Researcher: The binder, a nanobody, covers a helical patch and neighbouring loops on the brain-like fatty acid-binding protein from Ciona.

Target: MAAALNGVWKIKTSENFDEYMKALGVNFALRKLGNLAKPVLTIKIEGNEVFLKSVSTARNIETKCTIGVEWDEATPDGRKCKSIMTWDGSKLVQVQKWDGKQTTVTRYLKDGNLEMDLEIDDIKAHRVYEKSE

Starting nanobody: QVQLVESGGGLVQPGGSLRLSCVDSRSSSDYVARNWYRQAPGKERELVAALFTFGTTLYADSVKGRFTISRDNAKNTVYLQMRDLKPEDTAVYYCNLERRKPNARNPWGQGTQVTVSS

Computed backbone of the complex, before any changes:
């Protein structure tokens, strides 16, 4: 049930991610790196504890948090956020808030793939990861 | 204020080499990348090379294998070593610091002209 997202996932497709990063205020060279990266995402959820690890030739990023518990998140792109991770049914919803702004990252399964919706204001990006095994 | 000063441009024949330098007079510490851009007449400014603080580099496809970005942290200097220069490399070359903070104003140098011509 909650462990359905667990696994190692490799990026398959990415739509509108540059516009999403631009809306976050990410500068050009770092956006170009982000658009070229082929991250492998490890998700490990045990009870209410969430571990996310993203590995690429560009960067390695780890996140640990507790469902429902706000934490201070320093993002790789330089934001200092108040963040919270919650369940919306079977979807894992991450909200990041900083400087009066917010973005929502929603992770869920669809047709055996890990789907990731990224939203800020009316800008939406979508990324799909496939099981790496 | 961060001030970036480029040098090393000039006129060179095709196949030649130049090394551009960019000195950061204020030793900035809030950046994520030191970059080289170029702008040819009538064209958009384009990223040529980036050197991220975490060690990763990026190059435009048109210069990959011919250009190398590097740094000397003791001198607060970033270099662009250009080899096997071609007429299409003719442009004004700019260095810039890409700050870590989102939406921050990134400082730019005034540019140095590189002309590749017979």
């Amino acid at each position: 049930m909650a462990a359905a997202l667990n696994g190692v996932w490799k990026i398959k497709t990415s739509e509108n991610f540059d516009e999403y990063m631009k809306a976050l205020g990410v500068n050009f060279a770092l956006r170009k790196l982000g658009n070229l990266a082929k991250p492998v995402l490890t998700i490990k959820i045990e009870g209410n504890e969430v571990f996310l690890k993203s590995v690429s030739t560009a960067r390695n990023i780890e996140t640990k948090c507790t469902i429902g518990v706000e934490w201070d998140e320093a993002t790789p792109d330089g934001r200092k956020c108040k963040s919270i991770m919650t369940w919306d049914g079977s979807k894992l919803v991450q909200v990041q808030k900083w400087d009066g702004k917010q973005t929502t990252v929603t992770r869920y399964l669809k047709d055996g793939n890990l789907e990731m919706d990224l939203e800020i204001d009316d800008i939406k990006a979508h990324r799909v990861y496939e099981k790496s095994e | 204020q961060v001030q970036l000063v480029e040098s090393g441009g000039g006129l060179v024949q095709p196949g030649g080499s130049l090394r551009l330098s960019c000195v950061d007079s204020r030793s900035s510490s809030d950046y994520v990348a030191r970059n080289w851009y170029r702008q040819a007449p009538g064209k958009e400014r384009e990223l040529v090379a980036a050197l991220f603080t975490f060690g990763t580099t990026l190059y435009a496809d048109s210069v990959k294998g011919r250009f190398t970005i590097s740094r000397d942290n003791a001198k607060n200097t970033v270099y662009l070593q250009m080899r096997d220069l071609k007429p299409e490399d003719t442009a004004v070359y700019y260095c810039n610091l890409e700050r870590r903070k989102p939406n921050a104003r990134n400082p730019w140098g005034q540019g140095t002209q590189v002309t590749v011509s017979s």

Modeller: All structures and binding effects here are computed, and none has been tested experimentally. Numbering is sequential along each chain, with no antibody scheme. Mutations are always in the binder, and the starting nanobody is our first working design.

Researcher: Take E98H with R100K, in CDR3. E98 hydrogen-bonds to the backbone of target A29 and L30, while R100 sits near the like-charged target R59. How does this variant fare?

Modeller: Far worse, in the prediction, with no dependable pose. Histidine probably cannot replace a carboxylate that accepts backbone hydrogen bonds, and lysine keeps the positive charge.

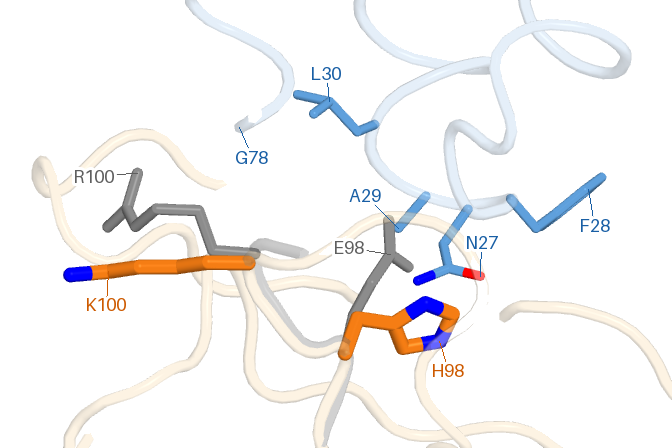
E98H and R100K overlaid on the earlier pose near target N27–L30, with old side chains gray, new ones orange and target residues blue. These views use one predicted model apiece and draw its polar contacts as dashes; the discussion ignores those that don't recur across predictions.

Researcher: F54, in CDR2, lies against target L33 and R59, and R99's backbone bonds to target N27. Good or bad for binding: F54S with R99Y?

Modeller: Predicted to be very bad. No clear pose emerges. Serine gives up the ring's hydrophobic cover, a plausible cause, though R99Y may contribute.

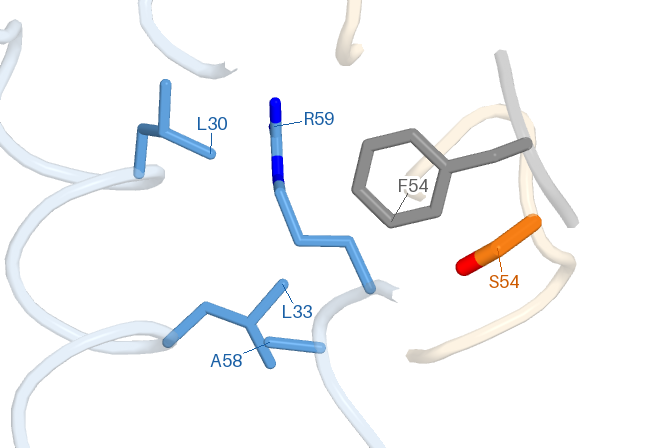
F54S beside target L30, L33 and R59.

Researcher: P102 touches target G25, G78 and R79, and N103 bonds backbone to backbone with G25. Does P102V with N103G make a weaker binder?

Modeller: Not weaker, just about equivalent as modelled, so the working design stays. V102 rests on target G25, V26 and N27, while G103 has no lasting contact. Neither original side chain seems essential.

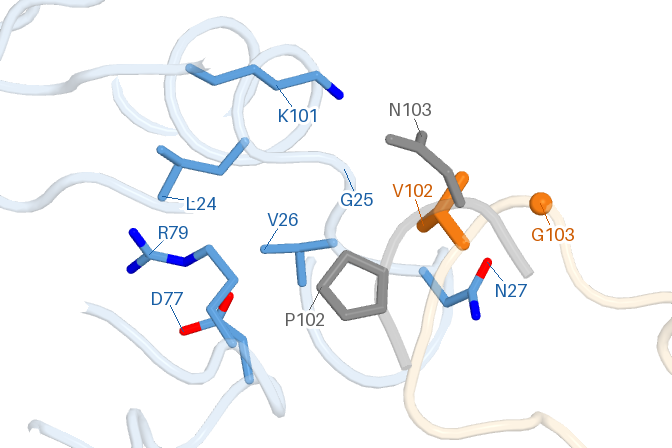
P102V and N103G near target G25, V26 and N27.

Researcher: A50 only grazes target A29, whose backbone E98 holds. Might A50I with E98W bind more poorly?

Modeller: Yes, much poorer binding is expected, and the placement is uncertain. Tryptophan removes the carboxylate, and both larger side chains may crowd target A29.

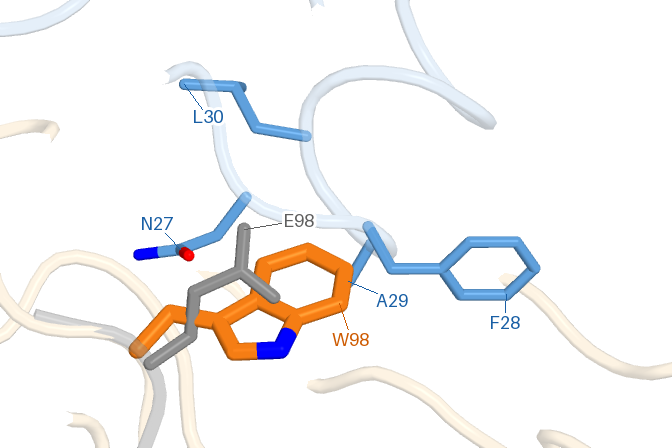
E98W overlaid on the earlier pose near target N27–L30.

Researcher: F52 covers target A29, L30 and L33, beside F54 on L33 and R59. How does F52V with F54L compare?

Modeller: It is predicted to fare far worse, without a reliable pose. Both replacements are hydrophobic, which suggests this helix face also needs the size or flatness of a ring.

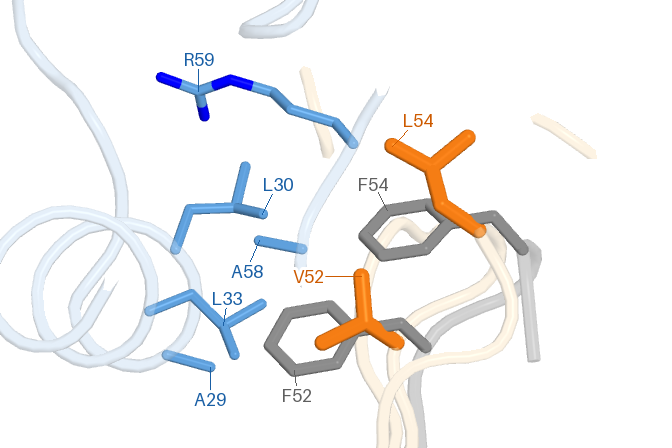
F52V and F54L near target A29, L30, L33 and R59.

Researcher: L58 leans on target K32 and L33, and N103 on target G25. Good or bad: L58K with N103Q?

Modeller: Very bad, by the prediction, and no pose is convincing. Position 103 has already tolerated glycine, so I suspect L58K, which brings positive charge beside target K32.

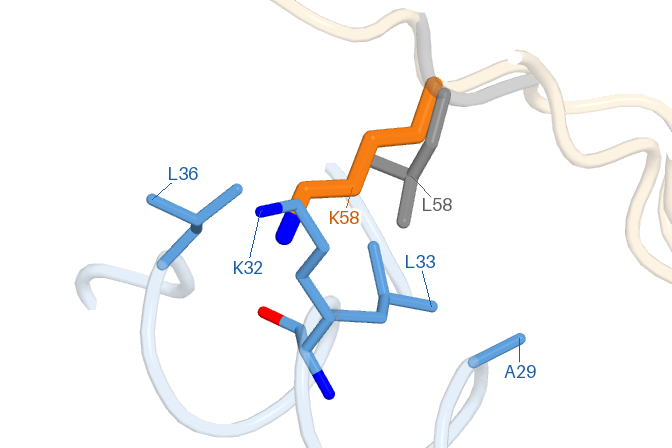
L58K overlaid on the earlier pose near target K32 and L33.

Researcher: E98 holds the backbone of target A29 and L30, and P102 meets target G25, G78 and R79. Is E98L with P102N a weaker binder?

Modeller: Yes, much weaker as computed, with no settled placement. Leucine's side chain cannot hydrogen-bond, which again points to E98, although P102N is not tested separately.

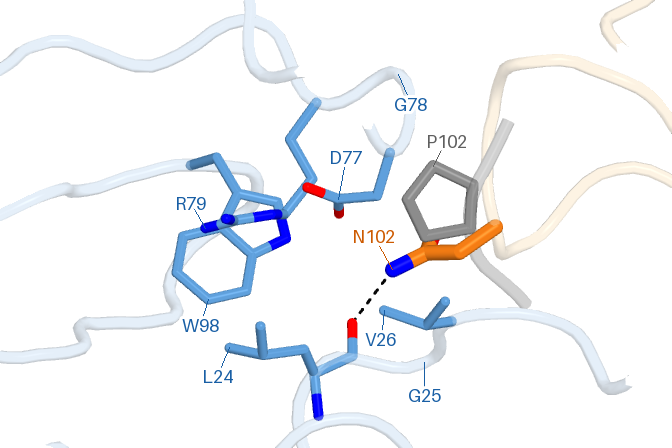
P102N near target G25, D77, G78 and R79.

Researcher: R99 reaches target N27 through its backbone, as N103 does target G25. Might R99K with N103F bind more poorly?

Modeller: No, it should bind better, and it becomes the working design. Both backbone bonds remain, and F103 adds contact with target L24. That hydrophobic contact may explain the gain, but the two mutations share the result.

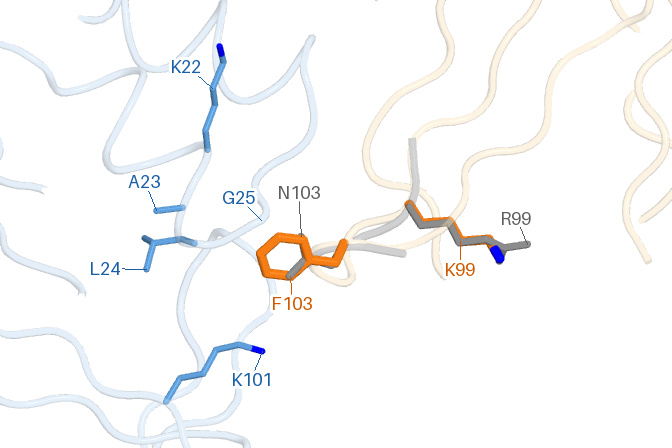
N103F and R99K, with target L24 and G25.

Researcher: In that design, T56 brushes target L33, T57 and A58, while P102 touches target G25 and G78. How does T56P with P102I fare?

Modeller: Far worse in the model, which finds no trustworthy pose. Valine, much like isoleucine, was tolerated at 102, so proline distorting CDR2 is the likelier explanation.

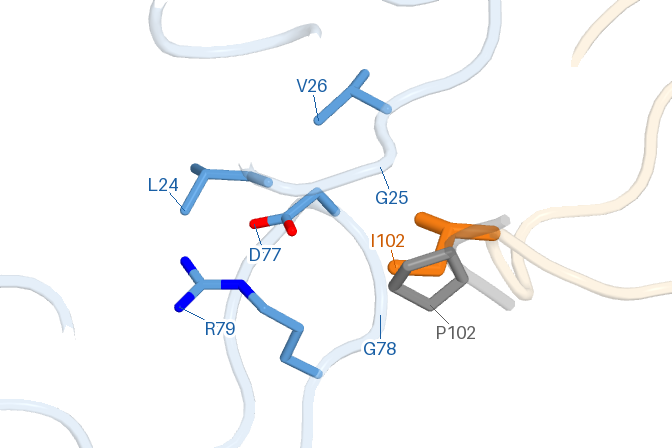
P102I near target G25, D77 and G78.

Researcher: F54 and L58 flank target L33, also touching target R59 and K32 respectively. Good or bad: F54P with L58G?

Modeller: The prediction is very bad, and the binder's position is unresolved. The pair strips hydrophobic cover from that leucine and may also reshape CDR2.

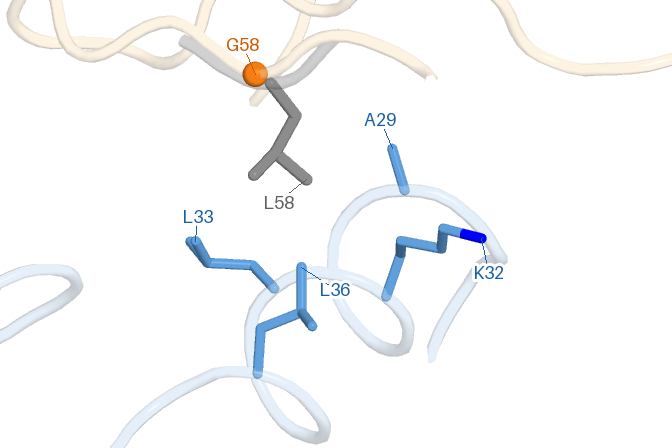
L58G overlaid on the earlier pose near target K32 and L33.

Researcher: K99 has the backbone bond to target N27, and R100 hardly reaches target D77 and G78. Does K99G with R100W weaken binding?

Modeller: It is predicted to strengthen it, and both mutations carry forward. G99 keeps the bond, and W100 settles against target D77 and G78. F54 gains target L30, while T56 gains target L33 and a bond to the A58 backbone. P102 loses target G78, and F103 loses target L24. The broad ring may help, as may removing positive charge near target R59 or freeing the loop with glycine.

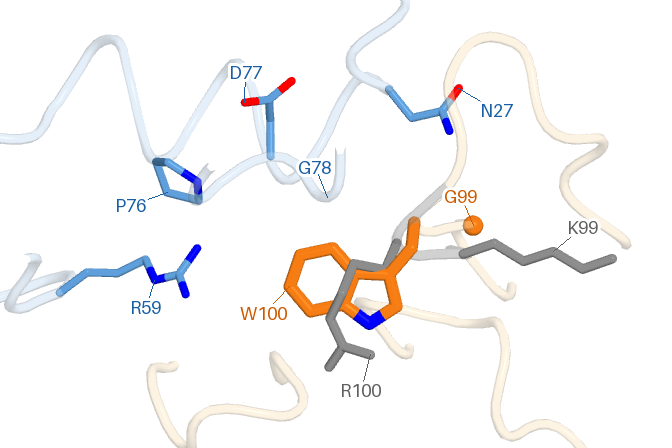
R100W and K99G near target N27, R59, D77 and G78.

Researcher: Now G99 bonds to target N27, and P102 rests only on target G25. Might G99K with P102H bind more poorly?

Modeller: No, better binding is expected, making this the working design. H102 contacts target L24, G25, V26, D77 and R79 and hydrogen-bonds to D77, while F103 regains target L24. Position 99 bonds as before, so histidine bridging two target loops is the likely, though not isolated, cause.

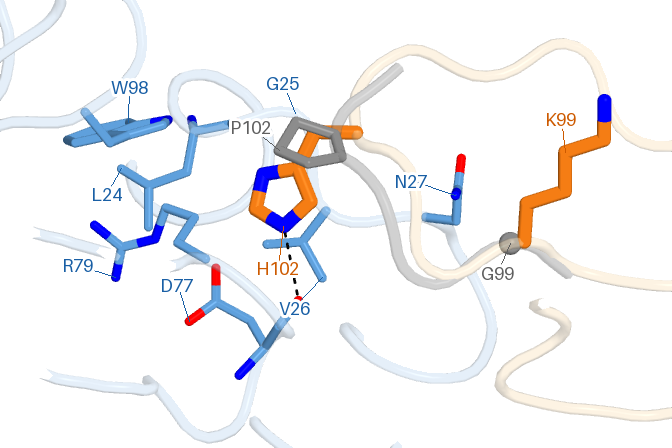
P102H and G99K near target G25, N27, D77 and R79.

Researcher: F54 now spans target L30, L33 and R59, and W100 covers target D77 and G78. How does F54Q with W100A compare?

Modeller: It is modelled as far worse, with no firm pose. Two aromatic contacts disappear together, so either could be responsible.

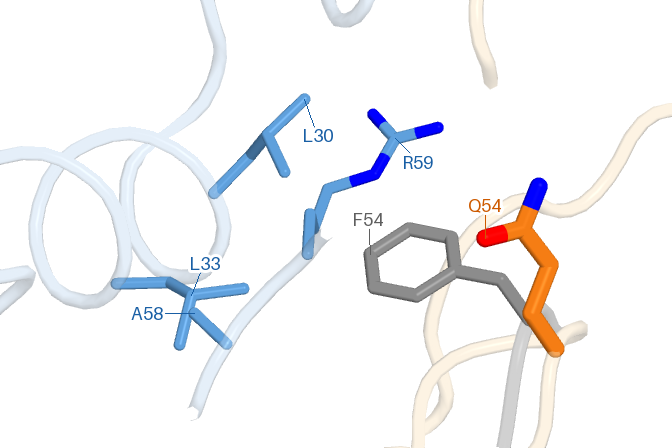
F54Q overlaid on the earlier pose near target L30, L33 and R59.

Researcher: E98 still holds the backbone of target A29 and L30, and F103 sits on target L24 and G25. Good or bad: E98D with F103K?

Modeller: Very bad, as predicted here. D98 touches only target N27, and K103 makes no steady contact. Binder L47, K101 and H102 also lose their links to target A29, N27 and L24 respectively. Aspartate keeps the charge but appears too short for the backbone bonds; losing the ring may add to the damage.

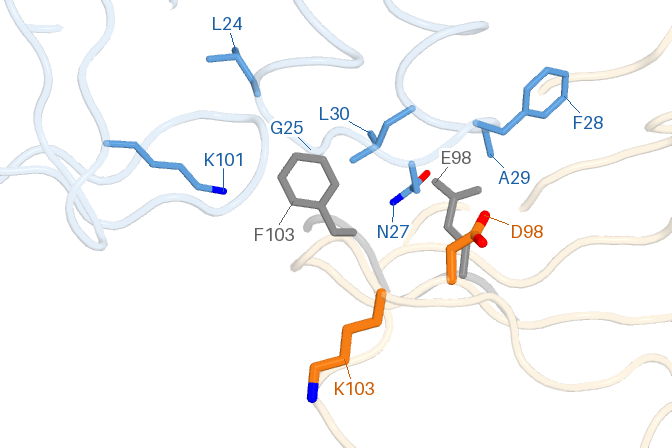
E98D and F103K near target L24, G25, A29 and L30.

Researcher: Besides those E98 bonds, there is H102's bond to target D77. Is E98Y with H102R a weaker binder?

Modeller: Yes, far weaker in the prediction, and no pose stands out. Arginine could pair with target D77, but would also approach target R79, and tyrosine probably cannot reproduce glutamate's bonds.

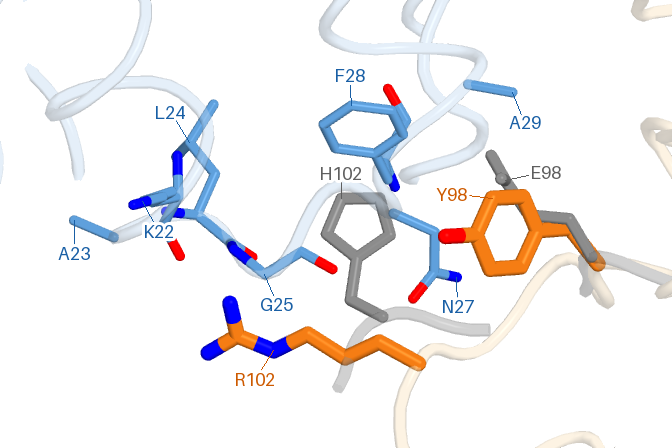
H102R and E98Y overlaid on the earlier pose near target L24, G25, N27 and A29.

Researcher: K99's backbone meets target N27, and H102 bridges target G25 and D77. Might K99N with H102T bind more poorly?

Modeller: Yes, much poorer binding is expected. N99 keeps its bond. T102 bonds to the target G25 backbone and touches V26 and N27, but leaves D77 and R79. Binder E98 and K101 lose bonds to target L30 and N27, and F103 leaves target L24. Threonine seems too short to bridge the loops.

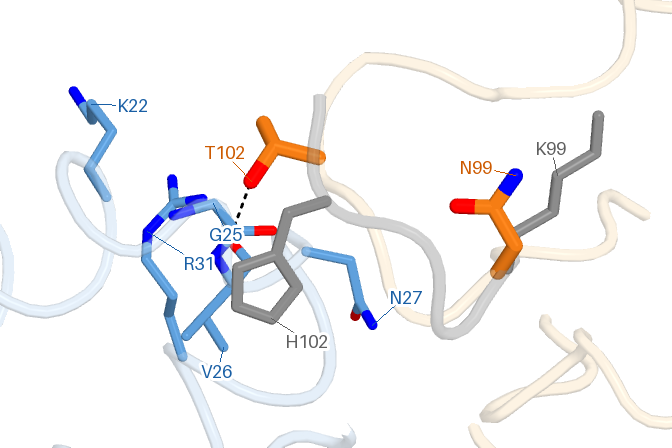
H102T and K99N near target G25, V26 and N27, with the old binder overlaid on the new pose.

Researcher: V32, in CDR1, touches target L30, and A104 skims target N27. How does V32I with A104Y fare?

Modeller: Far worse, according to the prediction. I32 only grazes target N27 and L30, and Y104 finds no stable contact. E98 loses its bond to target L30, K101 its bond to target N27, and H102 its contact with target L24. Added bulk may displace CDR3, but the contacts don't show which mutation does it.

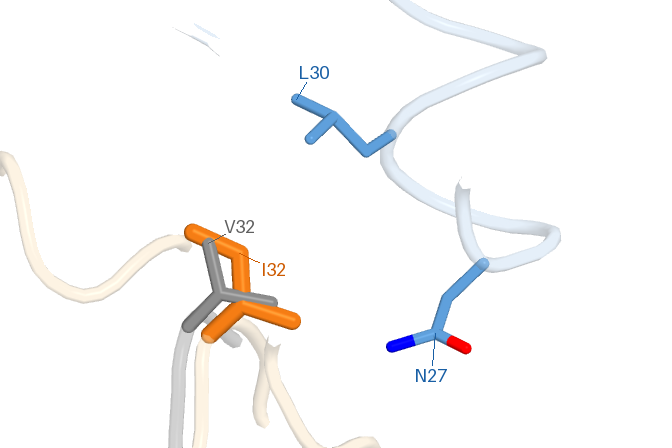
V32I beside target N27 and L30.

Researcher: Which design is best overall?

Modeller: The one carrying R99K, R100W, P102H and N103F. Its interface is confidently modelled, and it is predicted to bind far better than the start.

Final nanobody: QVQLVESGGGLVQPGGSLRLSCVDSRSSSDYVARNWYRQAPGKERELVAALFTFGTTLYADSVKGRFTISRDNAKNTVYLQMRDLKPEDTAVYYCNLEKWKHFARNPWGQGTQVTVSS

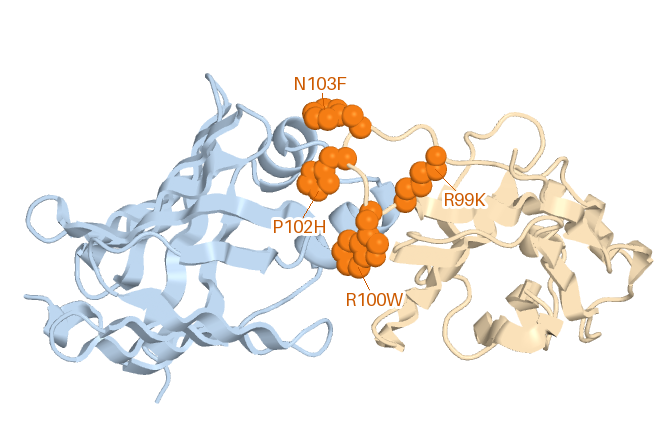
The final complex, with the target pale blue, the binder pale orange and side chains that differ from the start as orange spheres.

Researcher: What does this target want from a binder?

Modeller: The predictions favor hydrophobic cover on the helix from target F28 to L33: rings at binder 52 and 54, leucine at 58 and valine at 32, alongside the unvaried framework residues Y37 and L47. They favor glutamate at 98, reaching the backbone of target A29 and L30. Along the target loops, they favor tryptophan at 100 on D77 and G78, histidine at 102 bonding to D77, and phenylalanine at 103 on L24. Position 99 binds through its backbone and accepts arginine, lysine or glycine.

They argue against replacing E98, even with aspartate, shrinking the CDR2 rings, putting proline in CDR2, placing lysine beside target K32, or adding bulk at binder 32, 50 and 104. Every variant pairs two mutations, so each single-position preference remains an inference.